A helical protein surface that mixes charged and oily side chains poses two chemical problems at once: a binder must cover the nonpolar patches, and it must compensate the polar groups that it strips of water. The target here is a four helix bundle protein from Glaciecola, and the binder is an antibody Fv.

Target sequence: MYQYQLDSYERAVRAQNCGHDVDIIDCYVHLGLQRAQQCQTGADTRRVYFRVISTLEEAMCDHLLSAHWRQHCFRVIKRLTPLIFEILNENEYRKLIAKISSLAEYFLPTKRSQQSR

Starting Fv: VH: EVKLEESGGGLVQPGGSLKLSCAASGFTLDDYQMSWVRQTPDKRLELVAATSKGGRRIYYPDSVKGRFTISRDRAKNTLYLQMSSLKSEDTAMYYCTRTSDRSPGLFDYWGQGTLVTVSA VL: DIVMTQSQKFMSTSVGDRVTVTCKASQNGIINVAWYQQKPGQSPKGLIYSDDFRASGVPDRFIGSGSGTDFTLTISNVQSGDLAEYFCQQYDGLPRTFGAGTKLELK

Predicted structure:
Amino acid sequence: MYQYQLDSYERAVRAQNCGHDVDIIDCYVHLGLQRAQQCQTGADTRRVYFRVISTLEEAMCDHLLSAHWRQHCFRVIKRLTPLIFEILNENEYRKLIAKISSLAEYFLPTKRSQQSR
Amino acid sequence: EVKLEESGGGLVQPGGSLKLSCAASGFTLDDYQMSWVRQTPDKRLELVAATSKGGRRIYYPDSVKGRFTISRDRAKNTLYLQMSSLKSEDTAMYYCTRTSDRSPGLFDYWGQGTLVTVSA
Amino acid sequence: DIVMTQSQKFMSTSVGDRVTVTCKASQNGIINVAWYQQKPGQSPKGLIYSDDFRASGVPDRFIGSGSGTDFTLTISNVQSGDLAEYFCQQYDGLPRTFGAGTKLELK
Repeated sequence: MYQYQLDSYERAVRAQNCGHDVDIIDCYVHLGLQRAQQCQTGADTRRVYFRVISTLEEAMCDHLLSAHWRQHCFRVIKRLTPLIFEILNENEYRKLIAKISSLAEYFLPTKRSQQSR
Repeated sequence: EVKLEESGGGLVQPGGSLKLSCAASGFTLDDYQMSWVRQTPDKRLELVAATSKGGRRIYYPDSVKGRFTISRDRAKNTLYLQMSSLKSEDTAMYYCTRTSDRSPGLFDYWGQGTLVTVSA
Repeated sequence: DIVMTQSQKFMSTSVGDRVTVTCKASQNGIINVAWYQQKPGQSPKGLIYSDDFRASGVPDRFIGSGSGTDFTLTISNVQSGDLAEYFCQQYDGLPRTFGAGTKLELK
């Protein structure tokens, strides 16, 4: 049951094709975290967390999606960092945070420059 | 009721050693990230050791790496900080802290602190 | 290390005022900021996490804000019990680092 829901929400997050309410993004993350809690191994848990983060990262960087949607994906990634710290070694954590930080700086508008890039 | 109580501080000469204890009650230490944070006389706060849930990962900043060791005793529900090769700049109030699950990232409980003075 | 700079060491205020404590990070990126209150003779107490979320039991007159490198804690309608030292902390960089503190004093 929840496997089909996760896949469905994941597609909706990537495409913003089930409305513009960012609650869809929050539901996706909730389902992904539930899936990770049910995993039997640390490796499977990591795969689910990386799947969720990768989906949010891809949506954040997709300029065809609304700015509000893309910014919400970034806010959700920020809220996940304590969890990510728990599952990665120090080098993996530093690299992931640095990558997402660079992508957010490049792809997300600032409040003062919403009209210009 | 969540409580953290540090002990083991005192006066020690440079090069000496101390072992700090943090007795936890009202929760299981292994279920939380735990840290040691010191406050120097000028009121500056510095994290000096951290351990993840279950002790899987341990972190030390460069200022104390190789000299400080964080550990826990599950049976006693107690966190430790073994300090060696102590220097005058290690003089501080040492706090034991817990990282919140409900307010992720926040240190939600702190002990009262134990004073370490390193002086010739 | 990420340096968190609180440029004001002391701020004077009166009961009922609005005061803003600032904190600047030394680099860009993912920077989650927490704020702590420390009263004389007491341990620090968490107020704000993830830039703008209040910890449980914290009055809504404490408002966290910020993005990029610039972060603030605003205290509206200052009460006498709010006279304390305030520290910002970033917790995404390793190590976690604190600002030097801002002491809020009665005028």

All structures and outcomes here come from prediction, not measurement. H: and L: mark the binder's heavy and light chains, numbered sequentially along each, and target residues have no prefix. Each variant is built on the parent, the best design so far.

The first variant combines H:P104R, L:I30F and L:N32E. In the parent, H:P104 rests on P82, L:I30 lies among F74, K78, I97, I100 and S101, and L:N32 hydrogen-bonds to T81 and the K78 backbone. What follows for predicted binding is severe impairment. No reliable pose emerges, so crowding by the larger ring and poorly accommodated charges are only possible explanations.

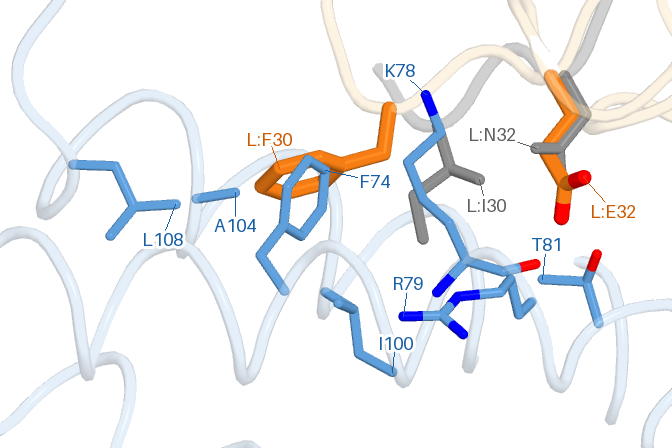
L:I30F and L:N32E are laid onto the parent's pose near F74, K78, T81 and I100, with old side chains gray, new ones orange and target residues blue. Throughout, dashed lines are the polar contacts of just the one model drawn; the text goes by what most predictions agree on, which may be fewer bonds.

The next variant carries H:Q33R, L:I30M and L:N32L. It revisits the same two CDR-L1 positions and replaces a CDR-H1 glutamine that touches F85 and hydrogen-bonds to E86. The binder is now predicted to bind less readily. Its placement is uncertain, although leucine clearly cannot reproduce the side-chain hydrogen bonds of L:N32.

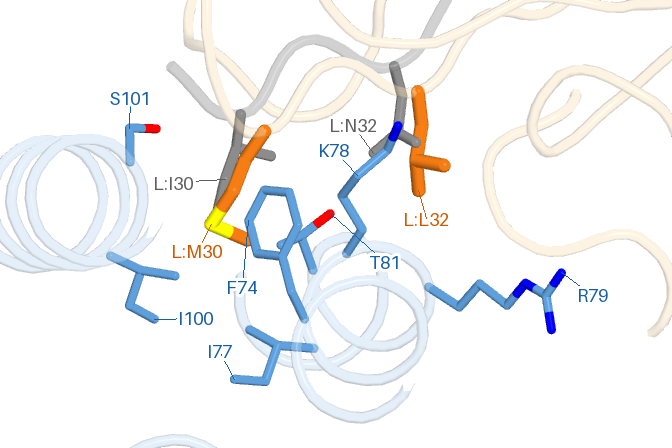
L:I30M and L:N32L are shown with F74, K78, T81 and I100.

H:P104L, L:I30L and L:F53L put leucine at positions that touch P82, the patch around F74, and R79, respectively. With these substitutions the complex is expected to form more readily, and the variant becomes the parent. H:L104 reaches L83 as well as P82, L:L30 trades I97 for T81, and L:L53 only grazes R79. A better nonpolar fit is plausible, but no single leucine can take the credit.

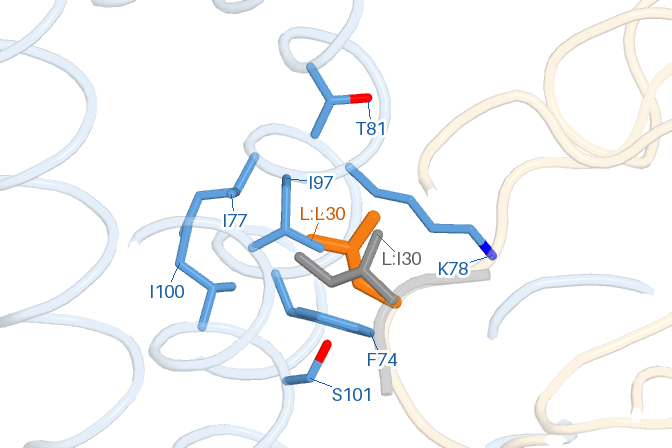
L:I30L is shown among F74, K78, T81, I97 and I100.

L:G29L, L:L53Y and L:L94V alter all three light-chain loops. L:G29 and L:L53 just brush S101 and R79, while L:L94 lies against E90 and Y93 and makes a backbone hydrogen bond to R94. The prediction is a much poorer binder than the parent. Without a dependable pose, the contacts cannot say why.

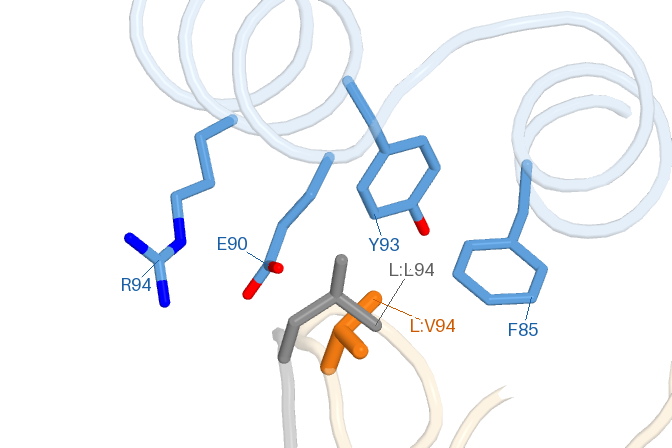
L:L94V is shown beside F85, E90, Y93 and R94.

The binder is next changed by H:R57L and H:S103R. H:R57, in CDR-H2, hydrogen-bonds to the backbone of I87 and L88, whereas H:S103 has no lasting contact. The computed result is a large impairment, with no trustworthy pose. Leucine has no side-chain hydrogen-bond donors, so an anchor may be lost, though the added arginine could also interfere.

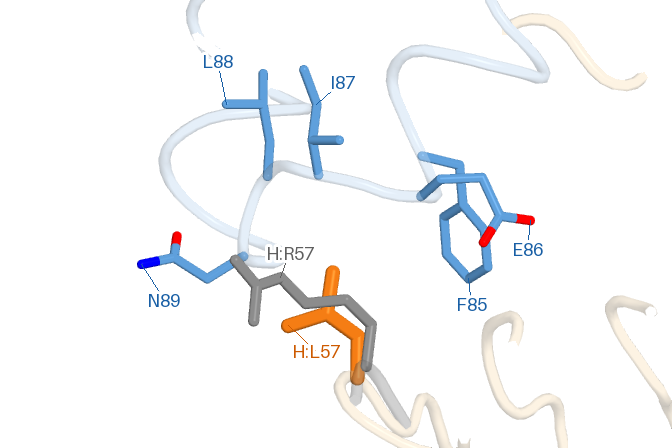
H:R57L is laid onto the parent's pose near F85, I87, L88 and N89.

L:P95R and L:R96W replace CDR-L3 residues that lightly touch R94 and F85, respectively. The binder is now predicted to bind far more readily, and this variant becomes the parent. The local contacts do not explain it: L:R95 sits near the like-charged R94, and L:W96 has no steady target partner. However, the pose shifts, and H:R57 gains a hydrogen bond to the F85 backbone and packing against F85 and N89. The benefit may therefore be indirect, with an altered loop reseating the Fv.

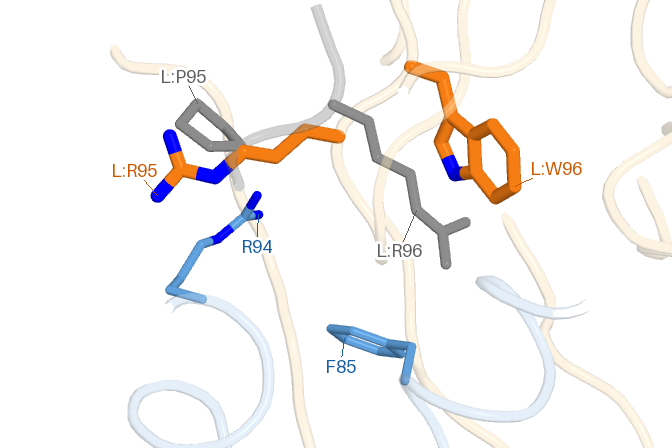
L:P95R and L:R96W are shown with F85 and R94.

L:G29S, L:L53D and L:G93I come next. In the new parent, L:G29 skims S101, L:L53 leans on R79, and L:G93 grazes F85 and Y93. With these substitutions the complex is expected to form far less readily. L:D53 forms a salt bridge with R79 and L:I93 packs against both aromatic rings, but the H:Q33 hydrogen bond to E86 and the H:R57 salt bridge to E90 disappear. Attractive local contacts seem to come at the heavy chain's expense.

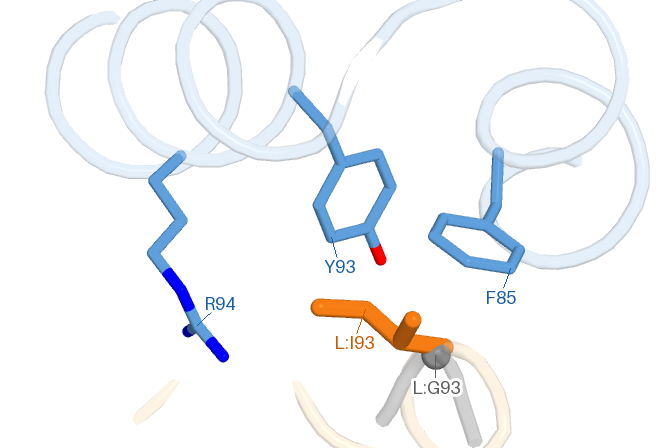
L:G93I is shown near F85, Y93 and R94.

H:L104M and L:D51Y replace a CDR-H3 leucine that covers L80 and P82 and a CDR-L2 aspartate that pairs with K78. The model suggests a poorer binder than the parent. Methionine keeps the same partners, while tyrosine touches K78 and hydrogen-bonds to R75. K78 loses both its salt bridge and a hydrogen bond with the L:I31 backbone, which may be the cost, although neither substitution is tested alone.

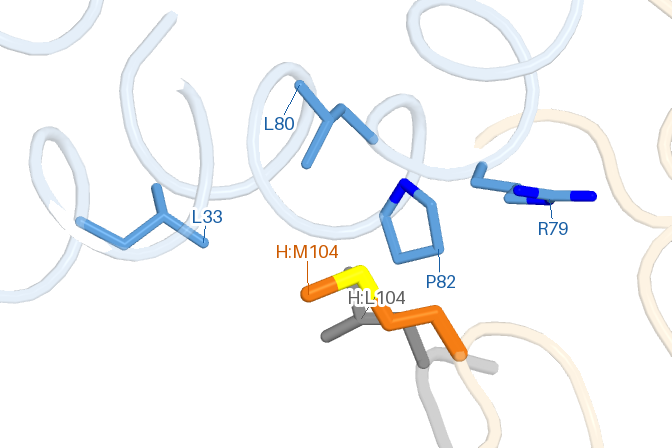
H:L104M is shown with L33, R79, L80 and P82.

The binder is then changed by L:G93Q and L:L94E, at the glycine beside F85 and Y93 and the leucine that now rests on F85. Predicted binding is impaired. L:Q93 reaches P82, F85 and Y93, and L:E94 pairs with R94 but also approaches the negative E90. Meanwhile, the links from H:Q33 to E86, H:R57 to E90 and L:D92 to Y93 break, probably outweighing the gains.

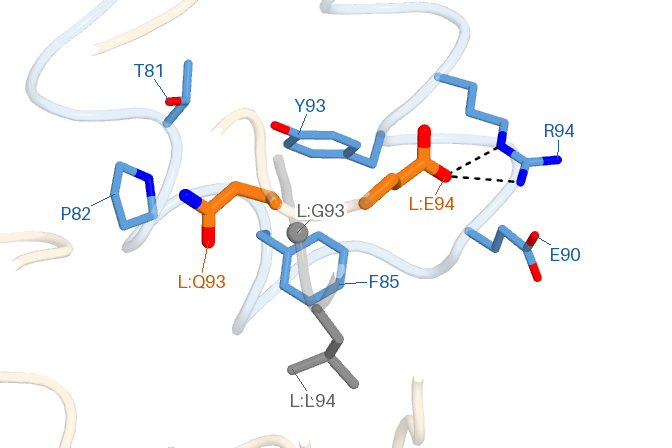
L:G93Q and L:L94E are shown near P82, F85, E90, Y93 and R94.

L:D92A and L:G93S change that same glycine and its neighbor, an aspartate that hydrogen-bonds to Y93 and forms a salt bridge with R94. The binder is now computed to bind less readily. Alanine keeps neither interaction, and although L:S93 touches F85, H:R57 loses its bridge to E90 and H:L104 leaves P82. Both the missing carboxylate and the added side chain could contribute.

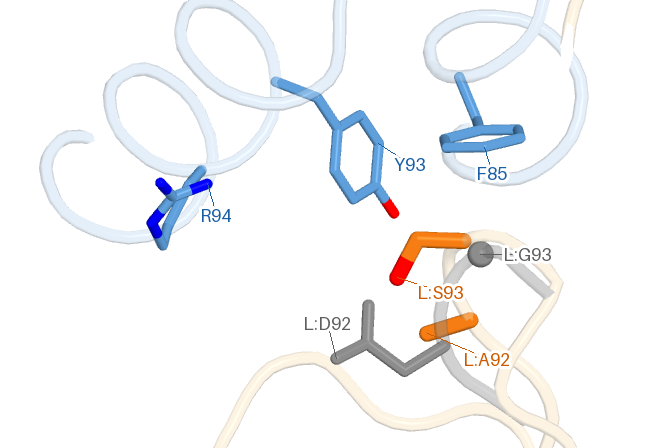
L:D92A and L:G93S are shown beside F85, Y93 and R94.

H:G105V and L:D92G replace a CDR-H3 glycine that brushes P82 and, again, the aspartate that holds Y93 and R94. With this pair, the complex is expected to form less readily. Valine still hardly reaches P82, L:G92 makes no steady contact, and packing on E86 by H:K53 and on L80 by H:L104 is lost. Since L:G93 is intact here, the case for the aspartate itself grows stronger.

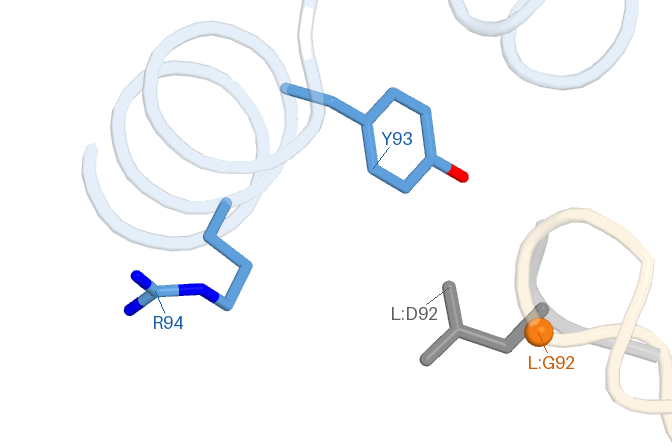
L:D92G is shown with Y93 and R94.

H:Q33N, H:R56K and L:N32D each exchange a residue for a close relative. H:Q33 bonds to E86, H:R56 has no regular partner, and L:N32 bonds to T81 and the K78 backbone. The prediction is a far poorer binder than the parent, with no convincing pose. A shorter amide may fall short of E86, and aspartate, unlike asparagine, cannot donate a side-chain hydrogen bond to a backbone carbonyl.

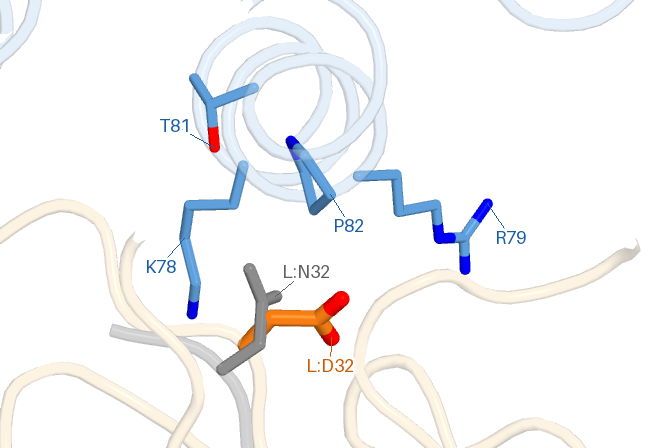
L:N32D is shown near K78, R79, T81 and P82.

H:Q33F and L:G93E change the glutamine bonded to E86 and the glycine bordering F85 and Y93. What follows for modelled binding is a large impairment. Phenylalanine touches E86 but cannot hydrogen-bond to it. L:E93 meets both rings and pairs with R94, yet it lies near E90, and the salt bridges of L:D92 and H:R57 vanish. The new acid appears to disrupt an existing charge network.

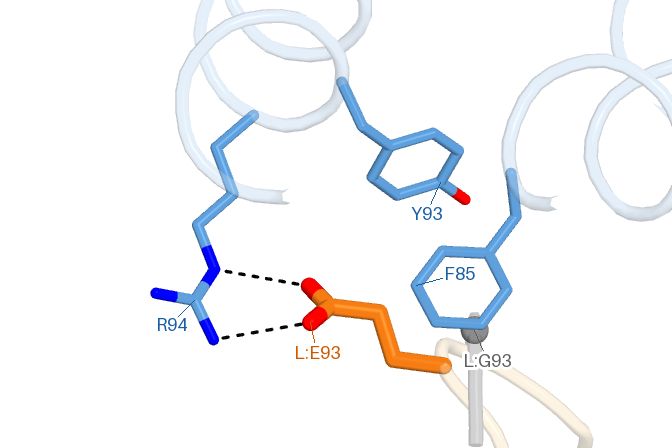
L:G93E is shown beside F85, Y93 and R94.

L:G93N and L:R95G replace the glycine by the two rings and the arginine close to R94. The binder is now predicted to bind far less readily. L:N93 only skims Y93, L:G95 has no stable contact, and the links from H:Q33 to E86, H:R57 to E90 and the L:D92 side chain to Y93 are lost. Removing an apparent repulsion does not rescue this variant, perhaps because loop shape matters more.

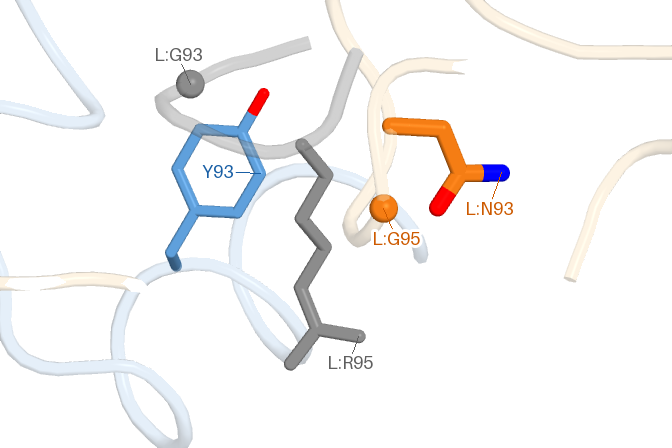
L:G93N and L:R95G are shown with Y93, the parent being laid onto the variant's pose.

L:L30D, L:N32S and L:D92Q alter the leucine set against F74, I97 and I100, the asparagine bonded to K78 and T81, and the aspartate engaging Y93 and R94. With these substitutions the complex is expected to form far less readily. L:D30 contacts only S101, and the other two retain just glancing contacts. Acid suits an oily patch poorly, and three attachment points probably weaken together.

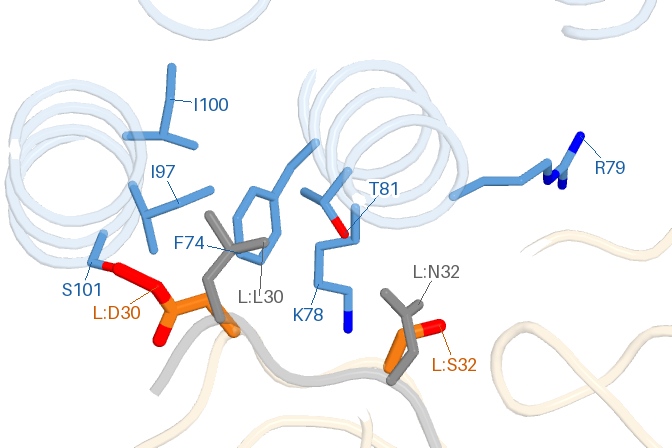
L:L30D and L:N32S are shown among F74, K78, T81, I97, I100 and S101.

The best design overall is the sixth variant, which carries H:P104L, L:I30L, L:F53L, L:P95R and L:R96W. It has a confidently modelled interface and is predicted to bind far better than the starting Fv.

Final Fv: VH: EVKLEESGGGLVQPGGSLKLSCAASGFTLDDYQMSWVRQTPDKRLELVAATSKGGRRIYYPDSVKGRFTISRDRAKNTLYLQMSSLKSEDTAMYYCTRTSDRSLGLFDYWGQGTLVTVSA VL: DIVMTQSQKFMSTSVGDRVTVTCKASQNGLINVAWYQQKPGQSPKGLIYSDDLRASGVPDRFIGSGSGTDFTLTISNVQSGDLAEYFCQQYDGLRWTFGAGTKLELK

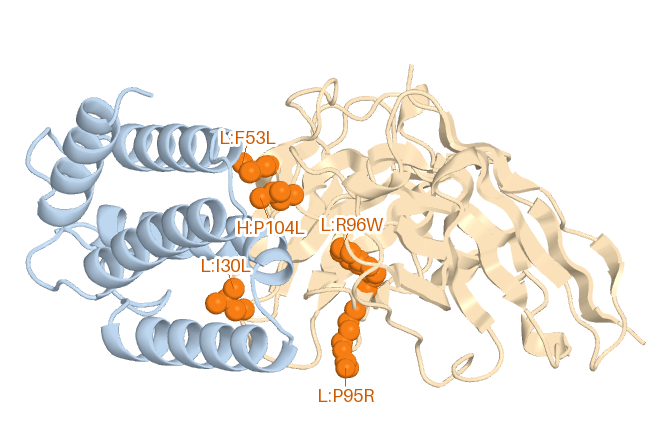
The whole final complex shows the target in pale blue and the binder in pale orange, with side chains that differ from the start as orange spheres.

Because substitutions always arrive in groups, the preferences at single positions are inferences. The predictions favor moderately sized nonpolar side chains where packing dominates: L:L30 against F74, I97 and I100, H:L104 against L80 and P82, L:L94 on F85, and L:L53 along R79. Around these they favor closely matched polar partners: the L:N32 amide for T81 and the K78 backbone, the H:Q33 amide for E86, the L:D51 acid for K78, the L:D92 acid for Y93 and R94, and H:R57 for E90 and the nearby backbone. In CDR-L3, they favor L:R95 and L:W96 together, apparently for their effect on the pose, and glycine at L:93, since every variant replacing it fares worse and loses the H:R57 bridge to E90. They argue against putting charge on the oily patch, removing hydrogen-bond donors, and gaining a local contact at the price of established polar links.